Student: The target is the MTTase N-terminal domain of ribosomal protein uS12 methylthiotransferase RimO from Alkaliphilus oremlandii.

Target sequence: MNVGFISLGCSKNLVVTEEIIGLFKSNHFNIVNKKEDAEIIVINTCGFIESAKQEAINTILEMAKLKNNKCKYLIVAGCLVQRYKKELEKAIPEVDLFISISEYKQIWKEIENLLD

Starting antibody Fv: VH: DVQLQESGPSLVKPSQTLSLTCSVTGDSIDIVAQSWIRKFPGNRLEYMGYVRFRGKTYYNPSLKSRISITRDTSKNQYYLDLNSVTTEDTATYYCANGIGDYWGQGTLVTVSA VL: DIVLTQSPATLSVTPGNSVSLSCRASQSVSDSLHWYQQKSHESPRLLIKYASTRASGIPSRFRGRGRGTRFRLSINSVETEDFGMYFCQQSRSDPLTFGGGTKLEIK

Modelled complex:
């Protein structure tokens, strides 16, 4: 299965994203750059300032459009989810999993359960 | 400190089922893919299949009707069953995890009448 | 199935010299190409993952490069411990496949 990643915001999000990518690779998933080719899209968000919040929301909405094509699973994690999970769940039902936890082993466990 | 070790018979008769166990220590088999790979006489390697998280399996189509890979996470073991073996299945069998970060020592299985 | 063609089949080298091993894929594997070493009576050992990343504990004299269909493994200043079989393997498409191997032997 093809997996696409978007890491928004800080260097901490990049480290977590790289660890999750490694786990996908070690389970024989293919990482793709072109999000239109991804069956799984993972967005790791930041929302500390208003411009980052808007960028994250816009990115989620853009990726949600891909659920009409190859994308089977849209996953959103990070600090935006920590603050706005319930609102995001109502507003963007195309997202299959909102993860409010920031530790990568816990994020991976949520992803494993979704992909069951 | 991850270790894998194959166990099972070294001699199997044609038409029988070859059954092998991979015992894993130092990490959980429930994290990365767990594989079976074999090496034929003449140094040819074949990727037989793997099992990943939640028990999802993939089998090489050349073996799909004969192969089964299963696991027991409580024992941290996974298994190979290869049905209806012939002398062409004589090989050294390896278990490995992930993209091959760790391998067992290999076990030679001879299929002979 | 993706066929990986390794060349040469055998490579004879004097220790201290450098060599390059080739792996060609029948279709693009992107960077999902890995290199293993296997010495006599030993298990395979991962050398290079994802075309160019050395696995843990692998000496810097091993270097991988390539993308798509053409890949190379370079060994700079071959040491006596490097003799043995070398295999490429792709993880882009099921079934996962190995190349036929290159035997590195002392000249």
């Amino acid at each position: 299965m093809n997996v696409g990643f978007i890491s928004l915001g800080c260097s901490k999000n990049l480290v977590v994203t790289e660890e999750i990518i490694g786990l996908f690779k070690s389970n024989h998933f293919n990482i793709v750059n072109k999000k239109e080719d991804a069956e799984i899209i993972v967005i790791n968000t930041c929302g500390f300032i208003e411009s980052a919040k808007q960028e994250a929301i816009n990115t989620i909405l853009e990726m949600a459009k891909l659920k009409n094509n190859k994308c089977k699973y849209l996953i959103v994690a990070g600090c935006l989810v920590q603050r706005y999970k319930k609102e995001l769940e109502k507003a963007i039902p195309e997202v299959d999993l909102f993860i409010s936890i920031s530790e990568y082993k816990q994020i991976w466990k949520e992803i494993e359960n979704l992909l069951d | 400190d991850v270790q894998l070790q194959e166990s099972g018979p070294s001699l199997v008769k044609p038409s029988q089922t070859l059954s092998l166990t991979c015992s894993v220590t130092g990490d959980s088999i429930d994290i990365v893919a767990q594989s079976w790979i074999r090496k034929f006489p003449g140094n040819r390697l074949e990727y037989m299949g793997y099992v990943r998280f939640r028990g999802k399996t993939y089998y090489n189509p050349s073996l799909k009707s004969r192969i089964s890979i299963t696991r027991d996470t409580s024992k941290n073991q996974y298994y190979l069953d290869l049905n209806s073996v012939t002398t062409e299945d004589t090989a050294t069998y390896y278990c490995a995890n992930g993209i091959g970060d760790y391998w067992g020592q290999g076990t030679l299985v001879t299929v002979s009448a | 199935d993706i066929v990986l063609t390794q060349s040469p089949a055998t490579l004879s080298v004097t220790p201290g010299n450098s060599v390059s091993l080739s792996c060609r894929a029948s279709q693009s594997v992107s960077d999902s190409l890995h290199w293993y070493q296997q010495k006599s009576h030993e298990s395979p050992r991962l050398l290079i993952k994802y075309a160019s990343t050395r696995a843990s504990g692998i000496p810097s004299r091993f270097r991988g490069r390539g993308r798509g269909t053409r890949f190379r493994l370079s060994i700079n200043s071959v040491e006596t411990e490097d003799f043995g079989m070398y295999f490429c393997q792709q993880s882009r498409s099921d079934p996962l496949t190995f190349g036929g191997g290159t035997k590195l032997e002392i000249k």

Tutor: Every structure and binding change here is a computed prediction, not a measurement.

Student: Numbering sequentially along the heavy chain (HC) and light chain (LC), the first edit is HC Phe53 to Tyr. The Phe rests against target Asn27, Phe29, Trp108, Glu112 and Leu115. How would you characterise the effect?

Tutor: Very unfavourable: predicted binding suffers badly, and no reliable bound arrangement emerges. The added hydroxyl may fit poorly in this largely hydrophobic patch. Phe stays.

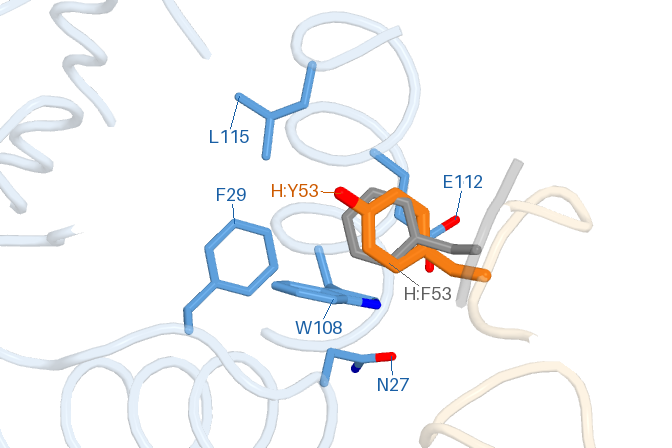
HC Phe53 to Tyr, with the old side chain gray, the new one orange, and target residues including Phe29 and Trp108 blue. Only one of the repeated predictions is pictured each time, with dashes for its possible hydrogen bonds; a bond that most other predictions lack is treated as absent in the text.

Student: HC Ser35 only grazes target His28. Could you say whether HC Ser35 to His is favourable?

Tutor: No, it is predicted to be strongly unfavourable and is dropped. The complex becomes uncertain, perhaps because a ring needs more room than this spot offers.

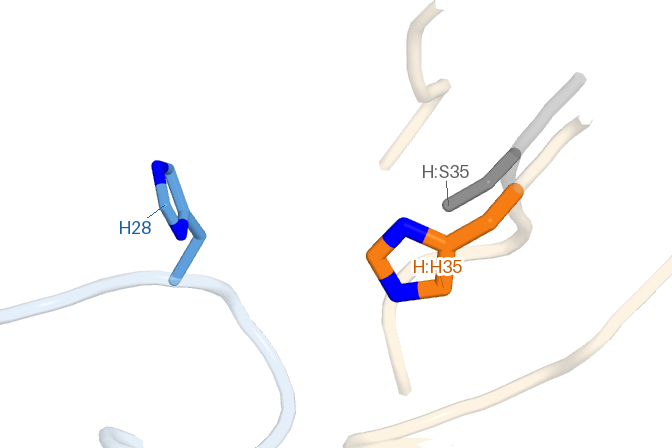
HC Ser35 to His, beside target His28.

Student: HC Ile31 hydrogen-bonds through its backbone to target Asn27. Explain what HC Ile31 to Leu does.

Tutor: It enhances predicted binding and enters the parent sequence, the best design so far. Leu keeps that bond and nestles against target Leu23, Lys105, Trp108 and Lys109, while HC Ser28 gains a hydrogen bond to Lys105. Branching farther from the backbone may suit this surface of nonpolar groups and lysine stems.

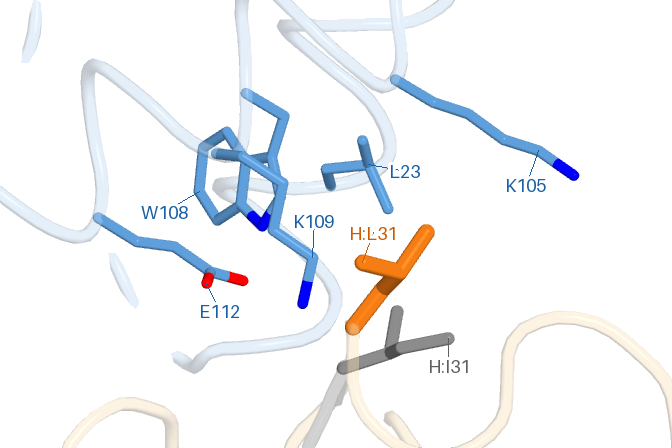
HC Ile31 to Leu, among target Leu23, Lys105, Trp108 and Lys109.

Student: HC Phe53 still covers the patch around target Trp108. Statement: HC Phe53 to Arg would impair recognition. True?

Tutor: Not true; predicted recognition stays about steady, and the parent sequence keeps Phe. Arg forms a salt bridge with target Glu112 but lies against the similarly charged Lys109. Other hydrogen bonds appear, while HC Ser28 and HC Asp30 lose their links to target lysines, so gains and losses plausibly cancel.

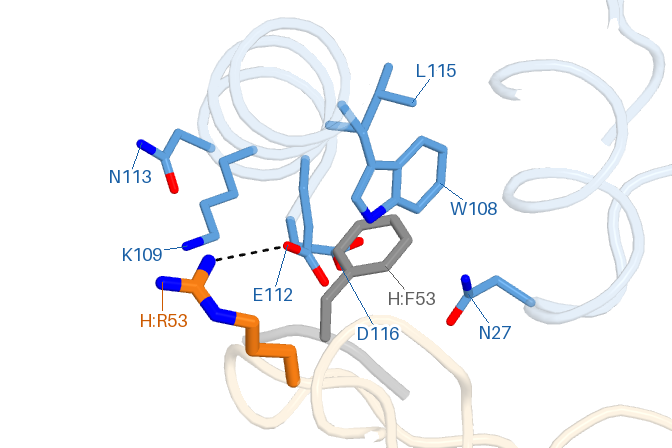
HC Phe53 to Arg, near target Trp108, Lys109 and Glu112.

Student: This round combines HC Asp30 to Glu, HC Arg54 to Gly and LC Asp94 to Glu. HC Asp30 pairs with target Lys109, HC Arg54 skims the target's C-terminal end, and LC Asp94 has no lasting contact. Does the variant hold on any differently?

Tutor: Yes, its modelled hold weakens, so it is set aside. The salt bridge disappears, and HC Leu31 loses target Leu23 and Lys105. Those losses may matter, but no single edit can be blamed.

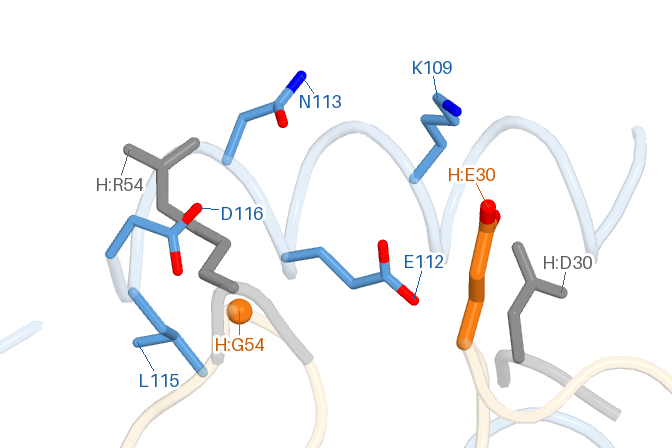
HC Arg54 to Gly and HC Asp30 to Glu, with target Lys109, Glu112 and Asp116.

Student: What happens if we go with HC Leu31 to Ile, HC Phe53 to Ile and LC Arg92 to Ile? Both HC residues touch target Trp108, while LC Arg92 lies against target Asn30 and makes a backbone hydrogen bond to it.

Tutor: Predicted binding gets much weaker, with no dependable pose, and the parent sequence stands. Reshaping three contact residues together may remove too much complementary surface.

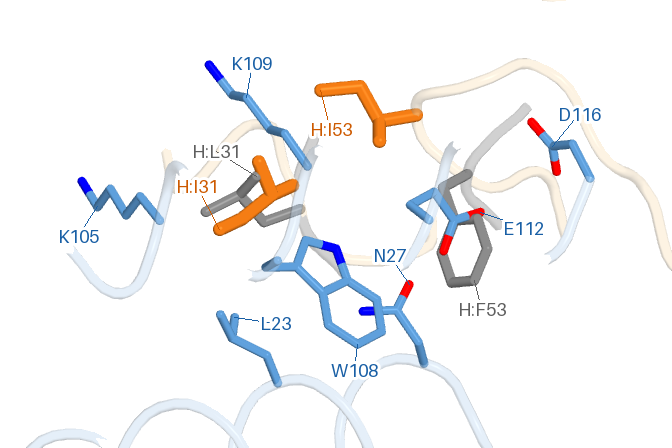
HC Leu31 to Ile and HC Phe53 to Ile, around target Leu23, Asn27 and Trp108.

Student: LC Ser91 brushes target Asn30. Characterise the effect of LC Ser91 to Asn.

Tutor: Favourable: computed binding improves, and the edit is kept. Asn touches and hydrogen-bonds to target His28, probably because its amide reaches farther than the hydroxyl. Hydrogen bonds also form from HC Arg54 to target Asn113 and from LC Tyr50 to the backbone of target Lys25.

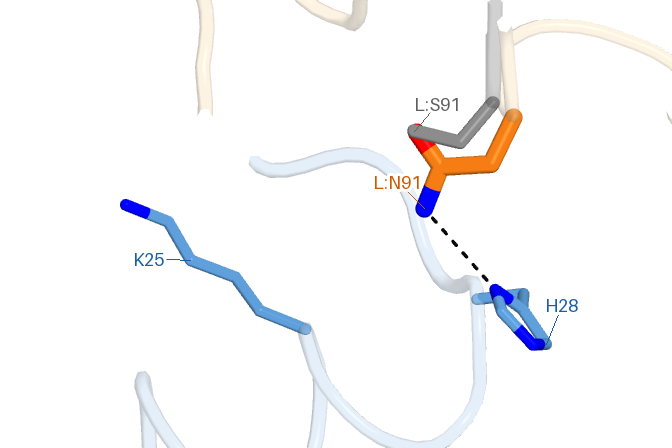
LC Ser91 to Asn, with target Lys25 and His28.

Student: Take HC Tyr50 to Phe, LC Asn91 to Gly and LC Leu96 to Gly. All three old residues contact target His28. Is the combination favourable?

Tutor: It is predicted to be neutral and is not adopted. Phe still leans on His28, while both glycines lose it. A hydrogen bond gained between HC Tyr47 and that histidine may help compensate.

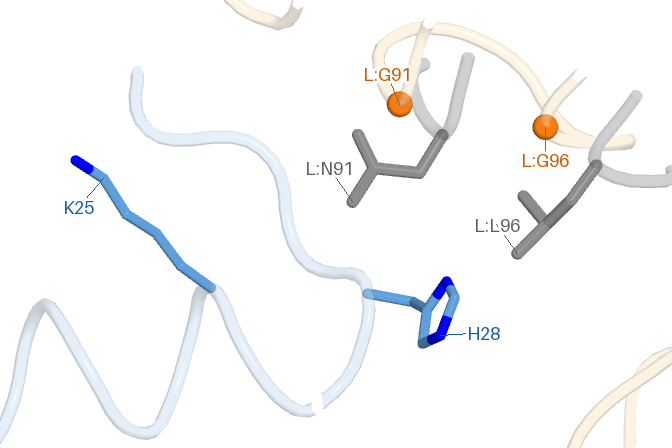
LC Asn91 to Gly and LC Leu96 to Gly, with target Lys25 and His28.

Student: HC Ser28 hydrogen-bonds to target Lys105, HC Leu31 sits against target Leu23 and Trp108, and HC Arg52 meets target Asn27 and Phe29. Explain what HC Ser28 to Val, HC Leu31 to Ile and HC Arg52 to Lys do together.

Tutor: They severely impair predicted binding and are discarded. No trustworthy complex shows why, though Val lacks the bonding hydroxyl and Lys lacks arginine's flat packing surface.

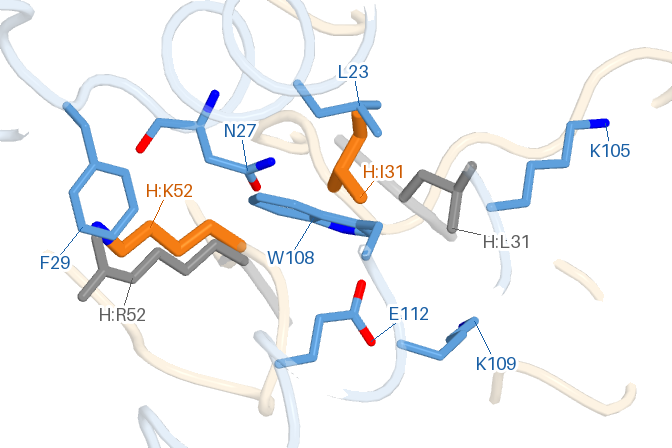
HC Leu31 to Ile and HC Arg52 to Lys, laid onto the parent's pose near target Asn27, Phe29 and Trp108.

Student: Next come HC Ser28 to Val, HC Phe53 to Pro and HC Arg54 to Asn. The old residues engage target Lys105, the Trp108 patch and Asp116, respectively. True or false: these edits would impair recognition?

Tutor: True, predicted recognition is impaired, so none is kept. Val loses the hydrogen bond, Pro touches only target Glu112, and Asn contacts Asp116 without arginine's salt bridge. Lost packing and charge pairing could both contribute.

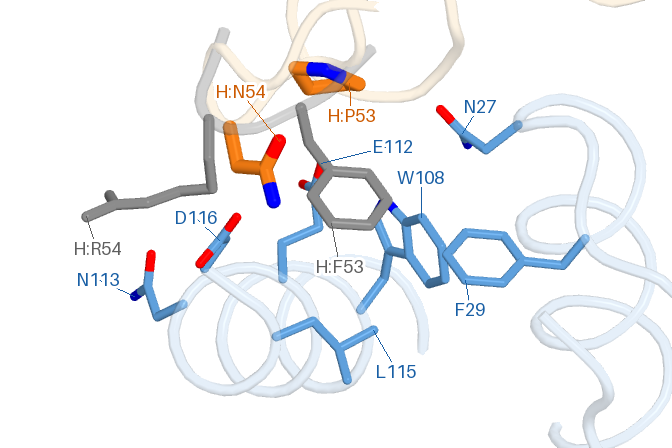
HC Phe53 to Pro and HC Arg54 to Asn, with target Trp108, Glu112 and Asp116.

Student: HC Tyr50 lies against target His28. If we swap in HC Tyr50 to Asn, does the hold change?

Tutor: Yes, the binder is predicted to lose much of its hold, with no convincing placement, so Tyr remains. Since Phe is tolerated alongside other edits, the ring probably matters more than the hydroxyl.

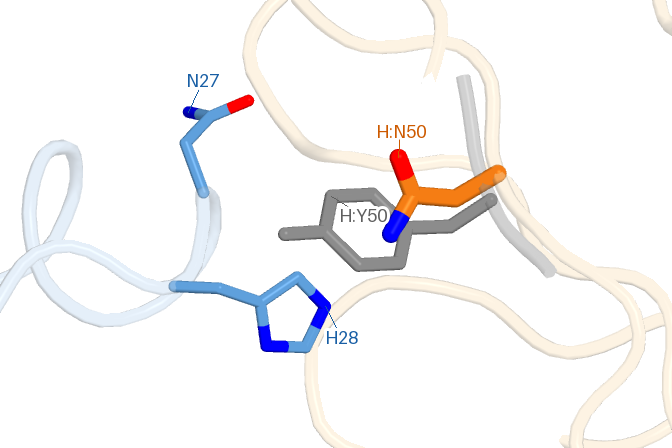
HC Tyr50 to Asn, beside target Asn27 and His28.

Student: What happens with HC Leu31 to Asp, HC Phe53 to Tyr and LC Arg92 to Leu? The HC pair currently contacts target Trp108 and its neighbours, and LC Arg92 contacts target Asn30.

Tutor: Expected binding falls sharply, leaving the pose unresolved and the parent sequence unchanged. The Tyr edit is damaging alone in the first round, and Asp may add the cost of burying a charge.

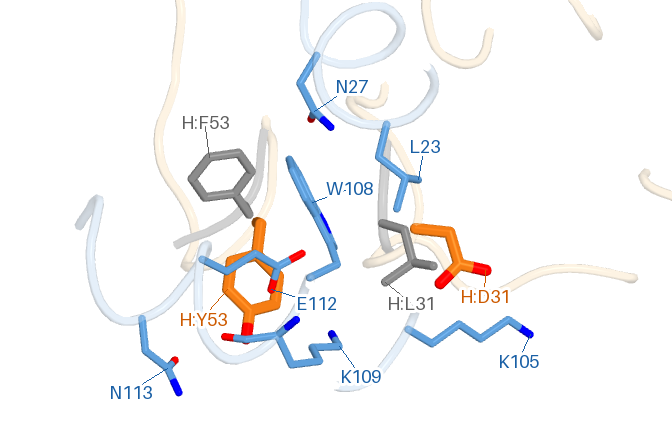
HC Leu31 to Asp and HC Phe53 to Tyr, laid onto the parent's pose near target Leu23, Trp108 and Glu112.

Student: Characterise HC Val32 to Pro, HC Phe53 to Arg and LC Ser32 to Asn together. The Val touches target Ser26, the Phe covers the target's Trp108 patch, and the Ser just reaches target Asn30.

Tutor: Favourable: predicted binding improves, and all three join the parent sequence. Pro keeps the Ser26 contact, Arg pairs with target Glu112, and Asn hydrogen-bonds to Asn30. HC Arg52 takes over the salt bridge to target Asp116 from HC Arg54, while bridges to target Lys105 and Lys109 vanish. Arg alone is neutral in an earlier parent, so loop stiffening by Pro or the new hydrogen bond may help, but the credit cannot be divided.

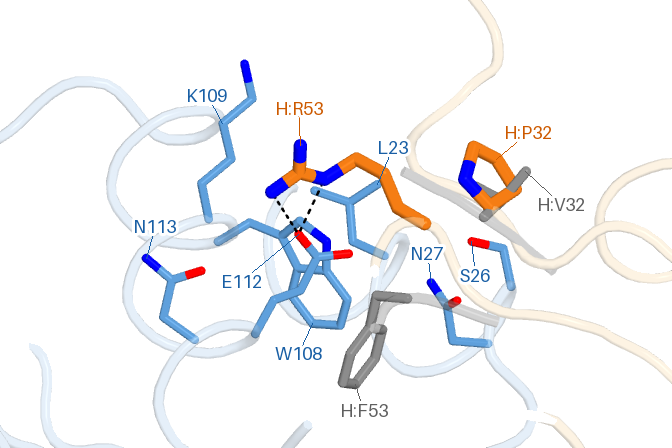
HC Phe53 to Arg and HC Val32 to Pro, with target Ser26, Lys109 and Glu112.

Student: HC Leu31 now touches target Leu23, Lys105 and Trp108, with its backbone bonded to Asn27. Is HC Leu31 to Ile favourable here?

Tutor: No, the prediction is unfavourable, and Leu stays. Ile retains those contacts and adds target Lys109, though LC Arg92 stops packing against target Asn30. The contacts don't readily explain the result, but it agrees with the earlier preference for Leu.

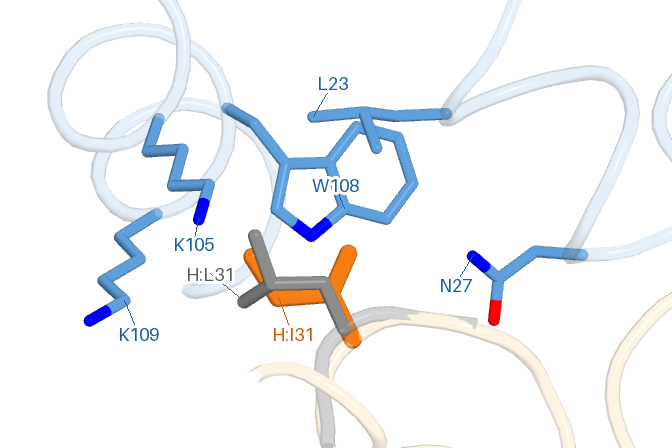
HC Leu31 to Ile, among target Leu23, Lys105, Trp108 and Lys109.

Student: HC Gly98 makes only glancing contact with target Ser26 and His28. Explain what HC Gly98 to Phe does.

Tutor: It greatly impairs modelled binding and is rejected. No credible complex forms, possibly because the ring crowds the interface or the loop needs glycine's flexibility.

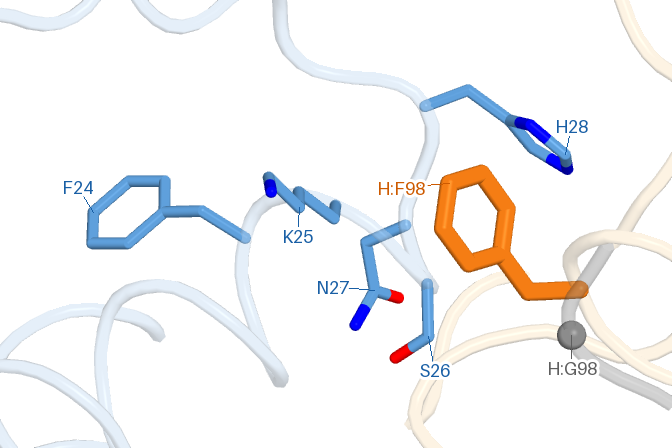
HC Gly98 to Phe, laid onto the parent's pose near target Ser26 and His28.

Student: Which design is best overall?

Tutor: The one carrying HC Ile31 to Leu, HC Val32 to Pro, HC Phe53 to Arg, LC Ser32 to Asn and LC Ser91 to Asn. It is predicted to bind far better than the start, with moderate confidence in its interface.

Final sequence: VH: DVQLQESGPSLVKPSQTLSLTCSVTGDSIDLPAQSWIRKFPGNRLEYMGYVRRRGKTYYNPSLKSRISITRDTSKNQYYLDLNSVTTEDTATYYCANGIGDYWGQGTLVTVSA VL: DIVLTQSPATLSVTPGNSVSLSCRASQSVSDNLHWYQQKSHESPRLLIKYASTRASGIPSRFRGRGRGTRFRLSINSVETEDFGMYFCQQNRSDPLTFGGGTKLEIK

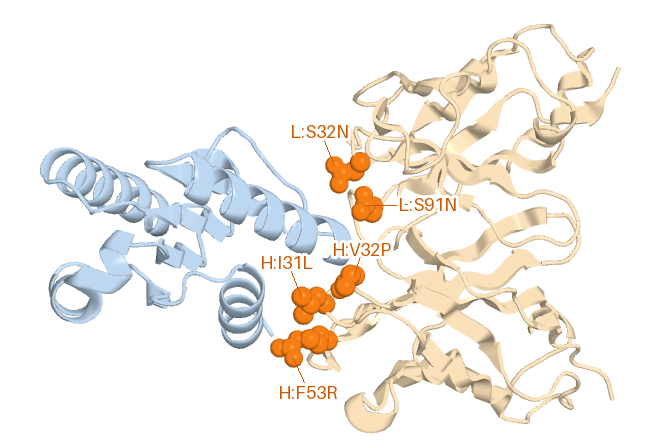
The whole final complex, with the target pale blue, the binder pale orange and side chains that differ from the start as orange spheres.

Student: What does this target want from a binder?

Tutor: The predictions favour a close grip on target Lys25 through Asn30. HC Ala33 makes backbone hydrogen bonds to target Ser26 and Asn27, an aromatic ring at HC 50 meets target His28, and Asn at LC 91 bonds to that histidine. Pro at HC 32 and Asn at LC 32 also fit, though their support comes only from a combined change.

Along the target's C-terminal helix, they favour Leu over Ile at HC 31 against Trp108. HC 53 accepts either Phe for hydrophobic packing or Arg for pairing with target Glu112, while HC Arg52 and HC Arg54 engage the acidic end around target Asp116.

They argue against Tyr at HC 53, a small polar replacement for the ring at HC 50, and bulky rings in place of HC Ser35 or HC Gly98.